Side-chain recognition of Rab-34 by a nanobody

A lysine in a surface loop distinguished this site on Rab-34, a small GTPase of the Ras superfamily. In the starting model, it lay among acidic and aromatic side chains of a 119-residue nanobody. All structures and binding effects described here were computed, not measured.

Target sequence: MNILAPVRRDRVLAELPQCLKKEAALHVRKDFHPRVTCACQEHRTGTVGFKISKVIVVGDLSVGKTCLINRFCKDTFDKNYKATIGVDFEMERFEVLGVPFSLQLWDTAGQERFKCIASTYYRGAQAIIIVFNLNDVASLEHTKQWLTDALKENDPSNVLLFLVGSKKDLSTPAQYSLMEKDALKVAQEIKAEYWAVSSLTGENVREFFFRVAALTFEANVLADVEKSGARHIADVVRINSDDKNLYLTASKKKATCCP

Starting binder: QVQLVESGGGLVQAGGSLRLSCAASGSIDSILLAGWYRQAPGKQRELVATIYIDGDTEYADSVKGRFTISRDNAKNTVYLQMNSLKPEDTAVYYCRHYIFVGYRVEEYWGQGTQVTVSS

Structure prediction before any mutation:
Amino acid sequence: MNILAPVRRDRVLAELPQCLKKEAALHVRKDFHPRVTCACQEHRTGTVGFKISKVIVVGDLSVGKTCLINRFCKDTFDKNYKATIGVDFEMERFEVLGVPFSLQLWDTAGQERFKCIASTYYRGAQAIIIVFNLNDVASLEHTKQWLTDALKENDPSNVLLFLVGSKKDLSTPAQYSLMEKDALKVAQEIKAEYWAVSSLTGENVREFFFRVAALTFEANVLADVEKSGARHIADVVRINSDDKNLYLTASKKKATCCP
Amino acid sequence: QVQLVESGGGLVQAGGSLRLSCAASGSIDSILLAGWYRQAPGKQRELVATIYIDGDTEYADSVKGRFTISRDNAKNTVYLQMNSLKPEDTAVYYCRHYIFVGYRVEEYWGQGTQVTVSS
């Protein structure tokens, strides 16, 4: 499936894309974690593996979730977009550090109309993108409720959070500055990475989704590395340990492939 | 590094009330969600109540209407108010929090506090 056609050239990632605002970023590193780089190099010749990250996109009905996804996936803006046959997600293929990777973007469009979002929609999410409208304070105020709904169906330990302000093209600089202040505050409270985008103009859309792809890929590979280590140790001790704390800090010292 | 310490357990007569506290200590940024679990002798640990970041709550059917979970973010403390206690509420009660430590989410459990409801 992912072997049939070449990945688009701009979707070959060797470095982490930058965050938009350091004040609300998951991290500010410019390089992938050394253990991720090492694992990808080891798998170049002997391991066939496709990584997929399921990313759900949530937010009030009018914030333009579908338009945002379409702008990235289809490189267009289309207000007349219609959901396909009851399943509402897009796949974007990447190559990250030489490893095939797919970003699976799930959109709630259509389900919110029936006041029911199926629990299977939320399950297995590796990232949650919460979209609000930069010109609608109420949509920002609903952010924590959207997060709560998504967390009821997911293990919070492994989920990356993004807070995205849509419709940046409709804001004057002064209006944007005021809303950005409030949005950064919310992002910091929920430890989400903040982005402001315009689906109409394309501003920051590619940069944002490239960042999401890179960070979810890194988290996916780090979880595999930790699981391999934990399984080796856990054969001796059955302890449910959620302290995934320190590969970033400890491994950083060495330039060579493995620590 | 992070420790959860439960308090407020003890012996109480049926129909009585207890308030459990779970204080988080150490270097934490914030509590993403928190909950209380209980384990009666010979039974599996079961969820009692959860409180989410937006303040929404969920309760086990067996305690709904009698128990109230709340949080005080300034003190990094989560409470379980238990009213109209029944002998079947007898168990060791554990708090469990998902906590931001930096930008990572980590799960922590308390050591447990005994609640005994006499008839």

Numbering ran sequentially along each chain, without an antibody scheme. The loop lysine was the target's K191, and the site extended to a helix bearing K144, T148, L151 and K152. Each variant was compared with its parent, the best design up to that point. Edits always refer to the binder.

(1) L32I+L33F+Y98L altered CDR1, where L32 rested on the target's L151 and L33 grazed P156, and CDR3, where Y98 lay against P156. Relative to the parent, predicted binding deteriorated sharply. The variant could not be placed reliably, so its contacts were unknown. Reshaping several neighbours of one nonpolar patch may have spoiled the fit.

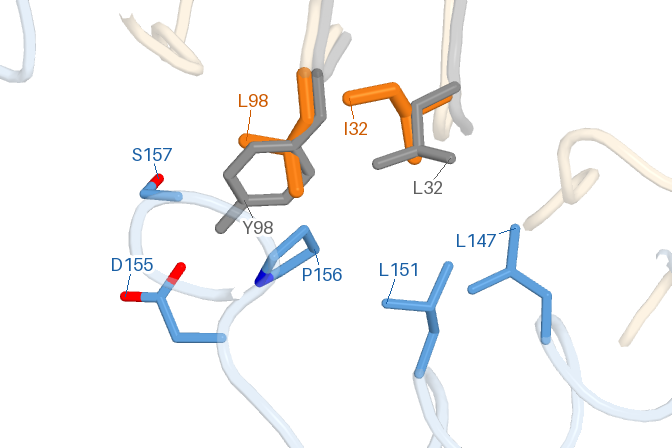
L32I and Y98L overlaid on the parent's pose near the target's L151 and P156, with old side chains gray, new ones orange and target residues blue. These views use one predicted model apiece and draw its polar contacts as dashes; only those that persist from model to model count as bonds in the text.

(2) G102D+R104N changed CDR3, where G102 only brushed the target's K191 and R104 had no lasting partner. Seemingly, the variant's modelled affinity was far lower than the parent's. No dependable pose emerged, and the old contacts explained little. Glycine permits backbone angles that other residues resist, so the loop's shape may have suffered.

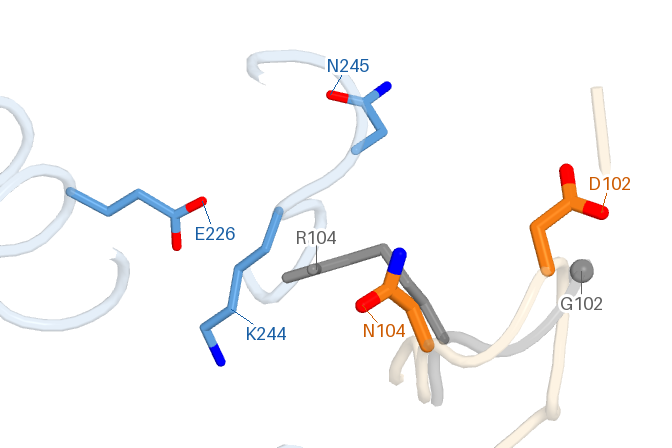
R104N and G102D overlaid on the parent's pose, with the target's E226, K244 and N245.

(3) F100H+G102S+E106V replaced the CDR3 ring lying on the target's I190 and K191, the glycine at the edge of K191, and a glutamate with no stable contact. The model indicated severely impaired binding. It left the binder's position uncertain. The more polar histidine may have suited I190 poorly, although either companion edit could have been responsible.

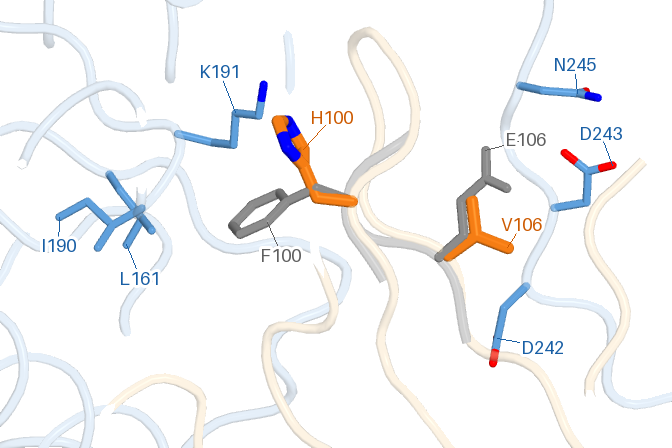
F100H and E106V overlaid on the parent's pose, with target residues including L161, I190 and K191.

(4) D29S+Y52R+E58L involved both the loop and the helix of the target. D29 formed a salt bridge with K191, while in CDR2, Y52 covered T148 and K152, and E58 paired with K152. Were the binder to take on these edits, the predicted result would be a large loss of binding. No trustworthy complex was obtained. Removing an acid and adding an arginine beside K152 plausibly turned attraction into repulsion.

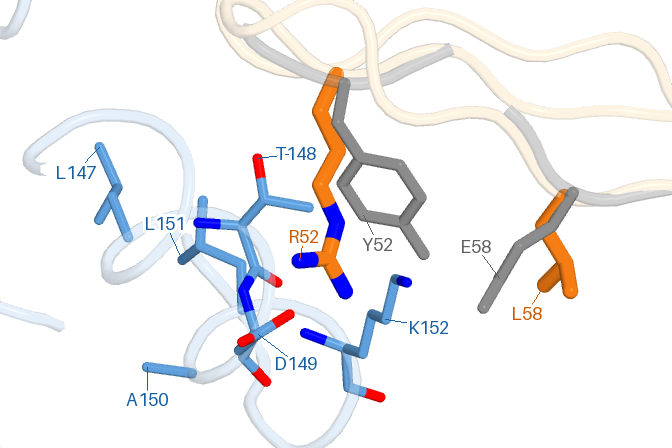
Y52R and E58L overlaid on the parent's pose along the target's T148, L151 and K152.

(5) D29M+L32G exchanged the CDR1 partners of the target's K191 and L151. Against the parent, computed binding deteriorated greatly. The binding geometry was unresolved. Glycine has no side chain to cover L151 and may also have loosened the loop, but its effect could not be separated from that of the methionine.

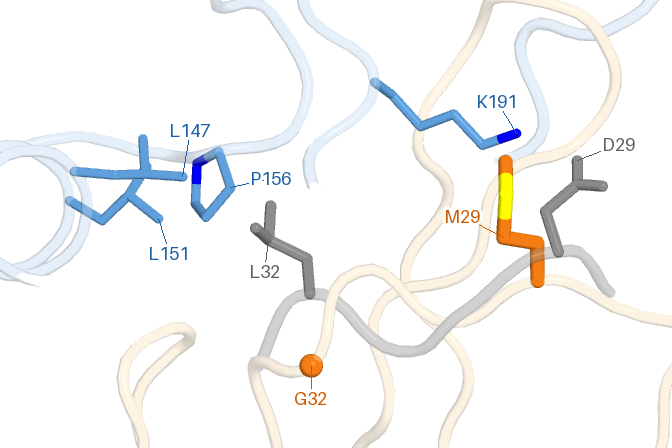
D29M and L32G overlaid on the parent's pose near the target's L151 and K191.

(6) L32Y+Y52R+G102D edited every CDR, at residues touching the target's L151, the T148 and K152 pair, and, faintly, K191. The variant's predicted affinity was lower than the parent's. Its placement remained doubtful. Tyrosine may have crowded L151, and arginine again put a positive charge where the parent faced K152.

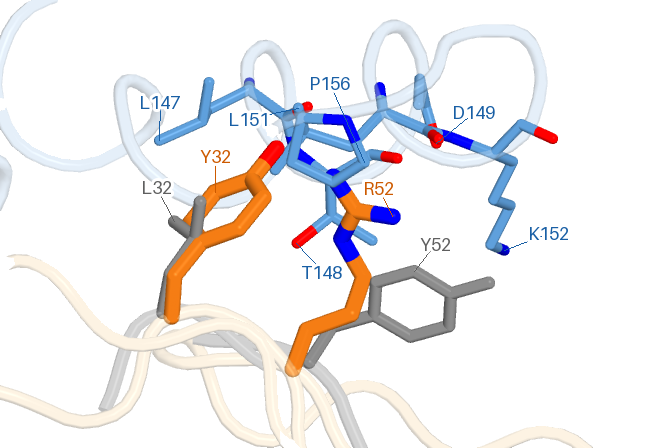
L32Y and Y52R overlaid on the parent's pose near the target's T148, L151 and K152.

(7) D54E+E58D lengthened one CDR2 acid and shortened another. D54 sat against the target's K144, Q145 and T148, hydrogen-bonding to T148, and E58 bridged to K152. The model reported heavily impaired binding. It offered no reliable arrangement of the chains. Charge was conserved, so reach was the likelier cause: a single methylene can move a carboxylate out of register with its partner.

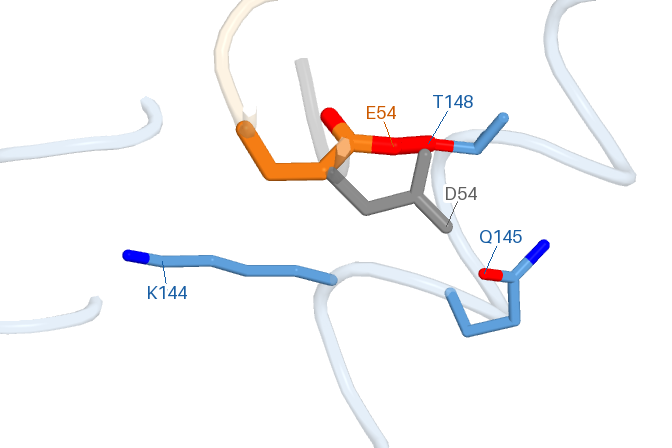
D54E beside the target's K144, Q145 and T148.

(8) D29T+Y52V+F100L replaced the aspartate paired with the target's K191 and the rings lying on T148 and K152 and on I190 and K191. With these edits, the binder would be expected to lose binding strength. Its contacts could not be assigned with confidence. Valine and leucine remained nonpolar, but perhaps lacked the broad faces with which rings cover the hydrocarbon stems of lysines.

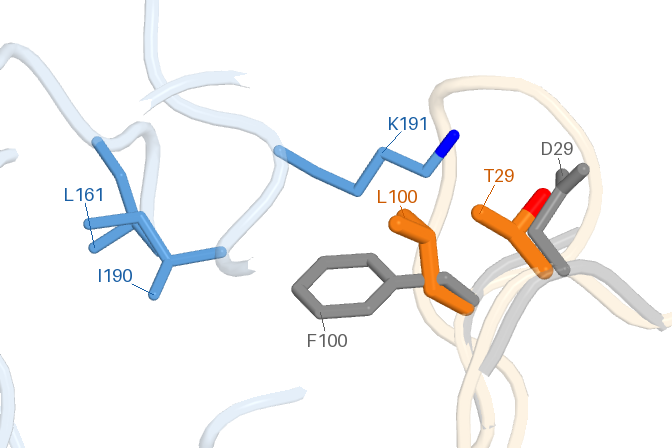
F100L and D29T overlaid on the parent's pose near the target's I190 and K191.

(9) L33F+Y52R enlarged the residue skimming the target's P156 and substituted the tyrosine over T148 and K152. Compared with the parent, predicted binding fell steeply. No credible pose was found. Both edits had appeared in earlier unfavorable variants, never alone, so crowding near P156 and repulsion from K152 both remained possible.

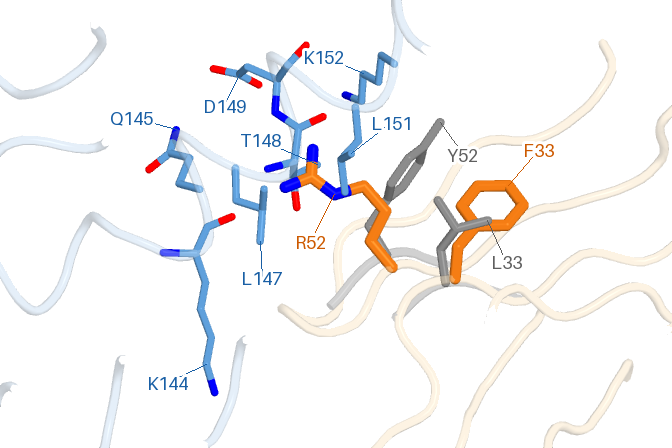
Y52R and L33F overlaid on the parent's pose, with target residues including T148, L151 and K152.

(10) Y98R+G102Y+E107L changed CDR3 at the ring on the target's P156, the glycine near K191, and a glutamate without a steady partner. The variant's computed affinity appeared far lower. The model did not settle on an interface. Aromatic rings stack well on proline, and arginine may have been a poor substitute; the loop had also lost its glycine again.

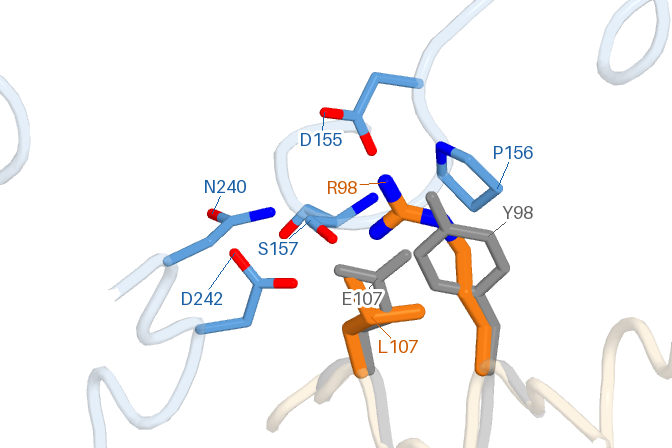
Y98R and E107L overlaid on the parent's pose, with target residues including D155, P156 and S157.

(11) Y52F+D54G+F100S removed a hydroxyl from the ring over the target's T148 and K152, the side chain hydrogen-bonded to T148, and the ring on I190 and K191. The model pointed to greatly impaired binding. The pose was too uncertain to interpret. The drastic truncations at positions 54 and 100 seemed likelier causes than the missing hydroxyl. The starting design was still the parent.

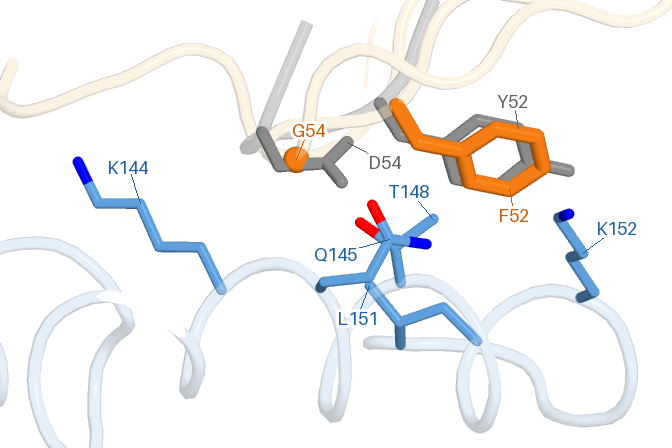
Y52F and D54G beside the target's K144, Q145, T148 and K152.

(12) L33I+D56E+F100W altered the leucine grazing the target's P156, an aspartate bridged to K152, and the ring on I190 and K191. Were the binder to adopt them, the predicted result would be an improvement in binding. I33 lay against both L151 and P156. E56 kept the salt bridge and reached T148, although it approached the like-charged D149, while W100 retained the old ring's partners. Fuller packing with charge pairing intact probably helped, and the variant became the parent.

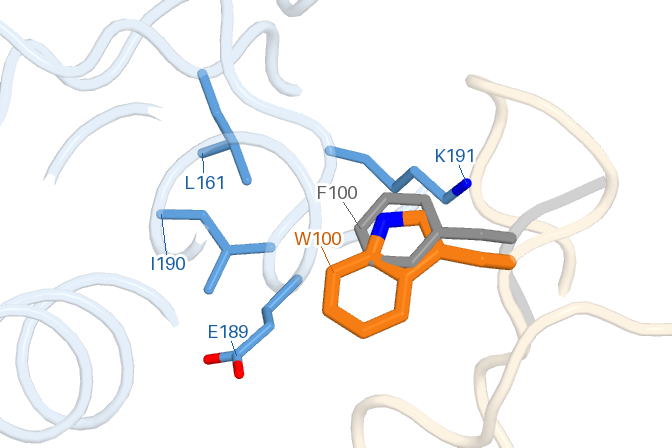
F100W beside the target's L161, I190 and K191.

(13) D54S+W100F shortened the residue against the target's K144, Q145 and T148 and restored the original ring over I190 and K191. Relative to the new parent, modelled binding improved. S54 hydrogen-bonded to both Q145 and T148, and F100 also reached L161. Elsewhere, the binder's S30 bonded to the backbone of E189 and its V105 backbone to S157, while I33 eased away from L151 and P156, and E56 from T148. The added hydrogen bonds may have outweighed the lost packing. Both edits were carried forward.

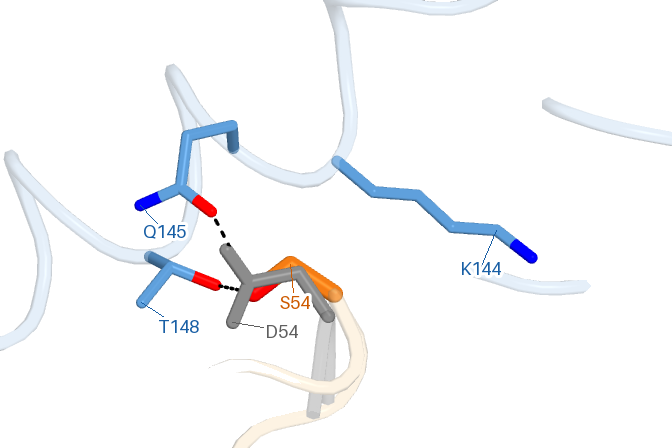
D54S beside the target's K144, Q145 and T148.

(14) L32I+Y103F+E106Y changed the leucine on the target's L151, a CDR3 tyrosine against A25, L26 and K191, and a glutamate lacking a stable contact. The variant's predicted affinity was far lower than the parent's. Yet I32 and F103 kept the same partners, and Y106 gained none. The contacts did not explain the decline.

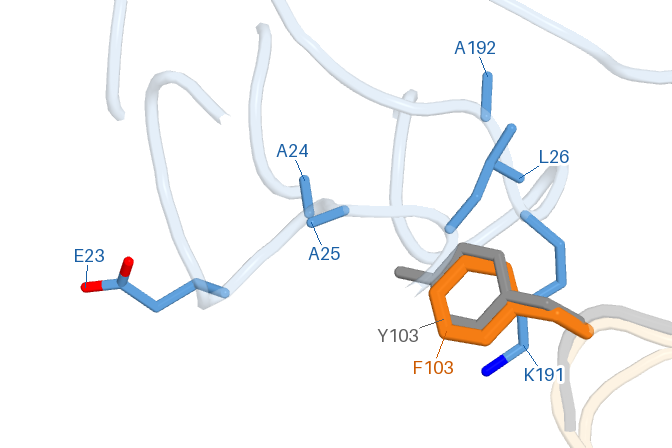
Y103F among the target's A25, L26 and K191.

(15) I33L+Y103F+E106K reverted the residue now just brushing the target's P156, and again changed the tyrosine on A25, L26 and K191 and the unpaired glutamate. The model returned much weaker binding. L33 met P156 and the binder's E56 regained T148, but F103 held only L26, K106 found no partner, and the V105 backbone bond to S157 disappeared. This variant and the previous one both lacked the Y103 hydroxyl and the E106 charge, so either might have helped position CDR3.

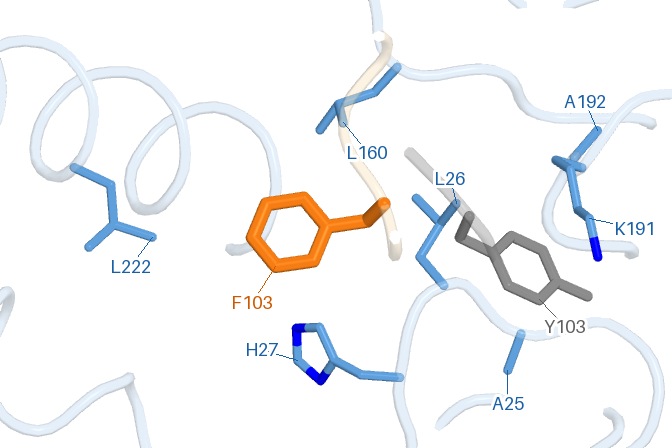
Y103F with target residues including A25, L26 and K191.

(16) D29P+S54Y+E107K replaced the aspartate bridged to the target's K191, the serine bonded to Q145 and T148, and a glutamate with no lasting contact. Taking on these edits would, by prediction, improve binding. Y54 spread across K144, E189 and I190 and hydrogen-bonded to E189, whereas P29 and K107 had no steady partners. The binder's L32 reached P156 and I33 regained L151 and P156, although the S30 and V105 hydrogen bonds were lost. The tyrosine's wider coverage was a plausible cause, but was not tested alone. The K191 salt bridge proved dispensable in this setting, and all three edits were kept.

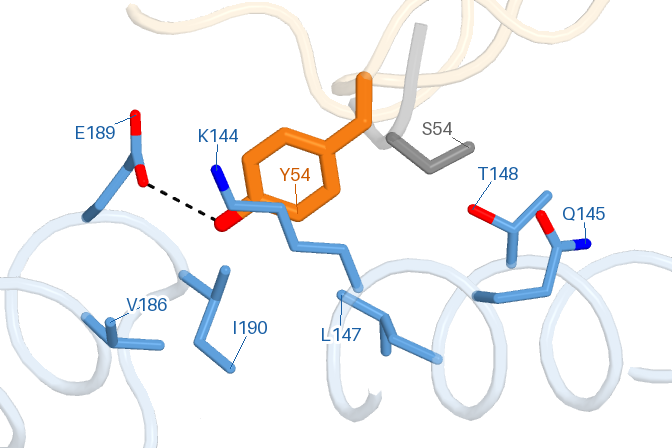
S54Y beside the target's K144, E189 and I190.

The best design overall was variant 16, which differed from the start by D29P+L33I+D54Y+D56E+E107K. It was predicted to bind far better than the start, with a confidently modelled interface.

Final binder: QVQLVESGGGLVQAGGSLRLSCAASGSIPSILIAGWYRQAPGKQRELVATIYIYGETEYADSVKGRFTISRDNAKNTVYLQMNSLKPEDTAVYYCRHYIFVGYRVEKYWGQGTQVTVSS

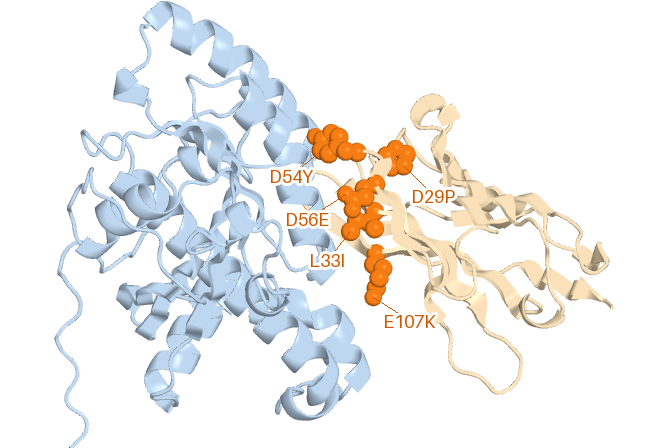
The whole final complex, with the target pale blue, the binder pale orange and side chains differing from the start as orange spheres.

The predictions favored nonpolar cover for the target's L151 and P156, supplied by the binder's L32 and I33, with Y98 and V105 also on P156. Along the helix, they favored Y52 over T148, L151 and K152, and glutamates at 56 and 58 paired with K152. Position 54 accepted a hydroxyl-bearing side chain, with tyrosine reaching E189 and I190 in the best design. Around the target's K191, rings appeared more important than an opposing charge: phenylalanine or tryptophan at 100, and tyrosine at 103, which also covered A25 and L26.

The predictions disfavored variants with arginine at 52, phenylalanine at 33 or 103, a shortened or neutral residue at 58, a smaller residue at 100, or any tested replacement of L32, Y98, G102 or E106. Because every variant combined edits, these preferences were inferences from combinations, not verdicts on single residues.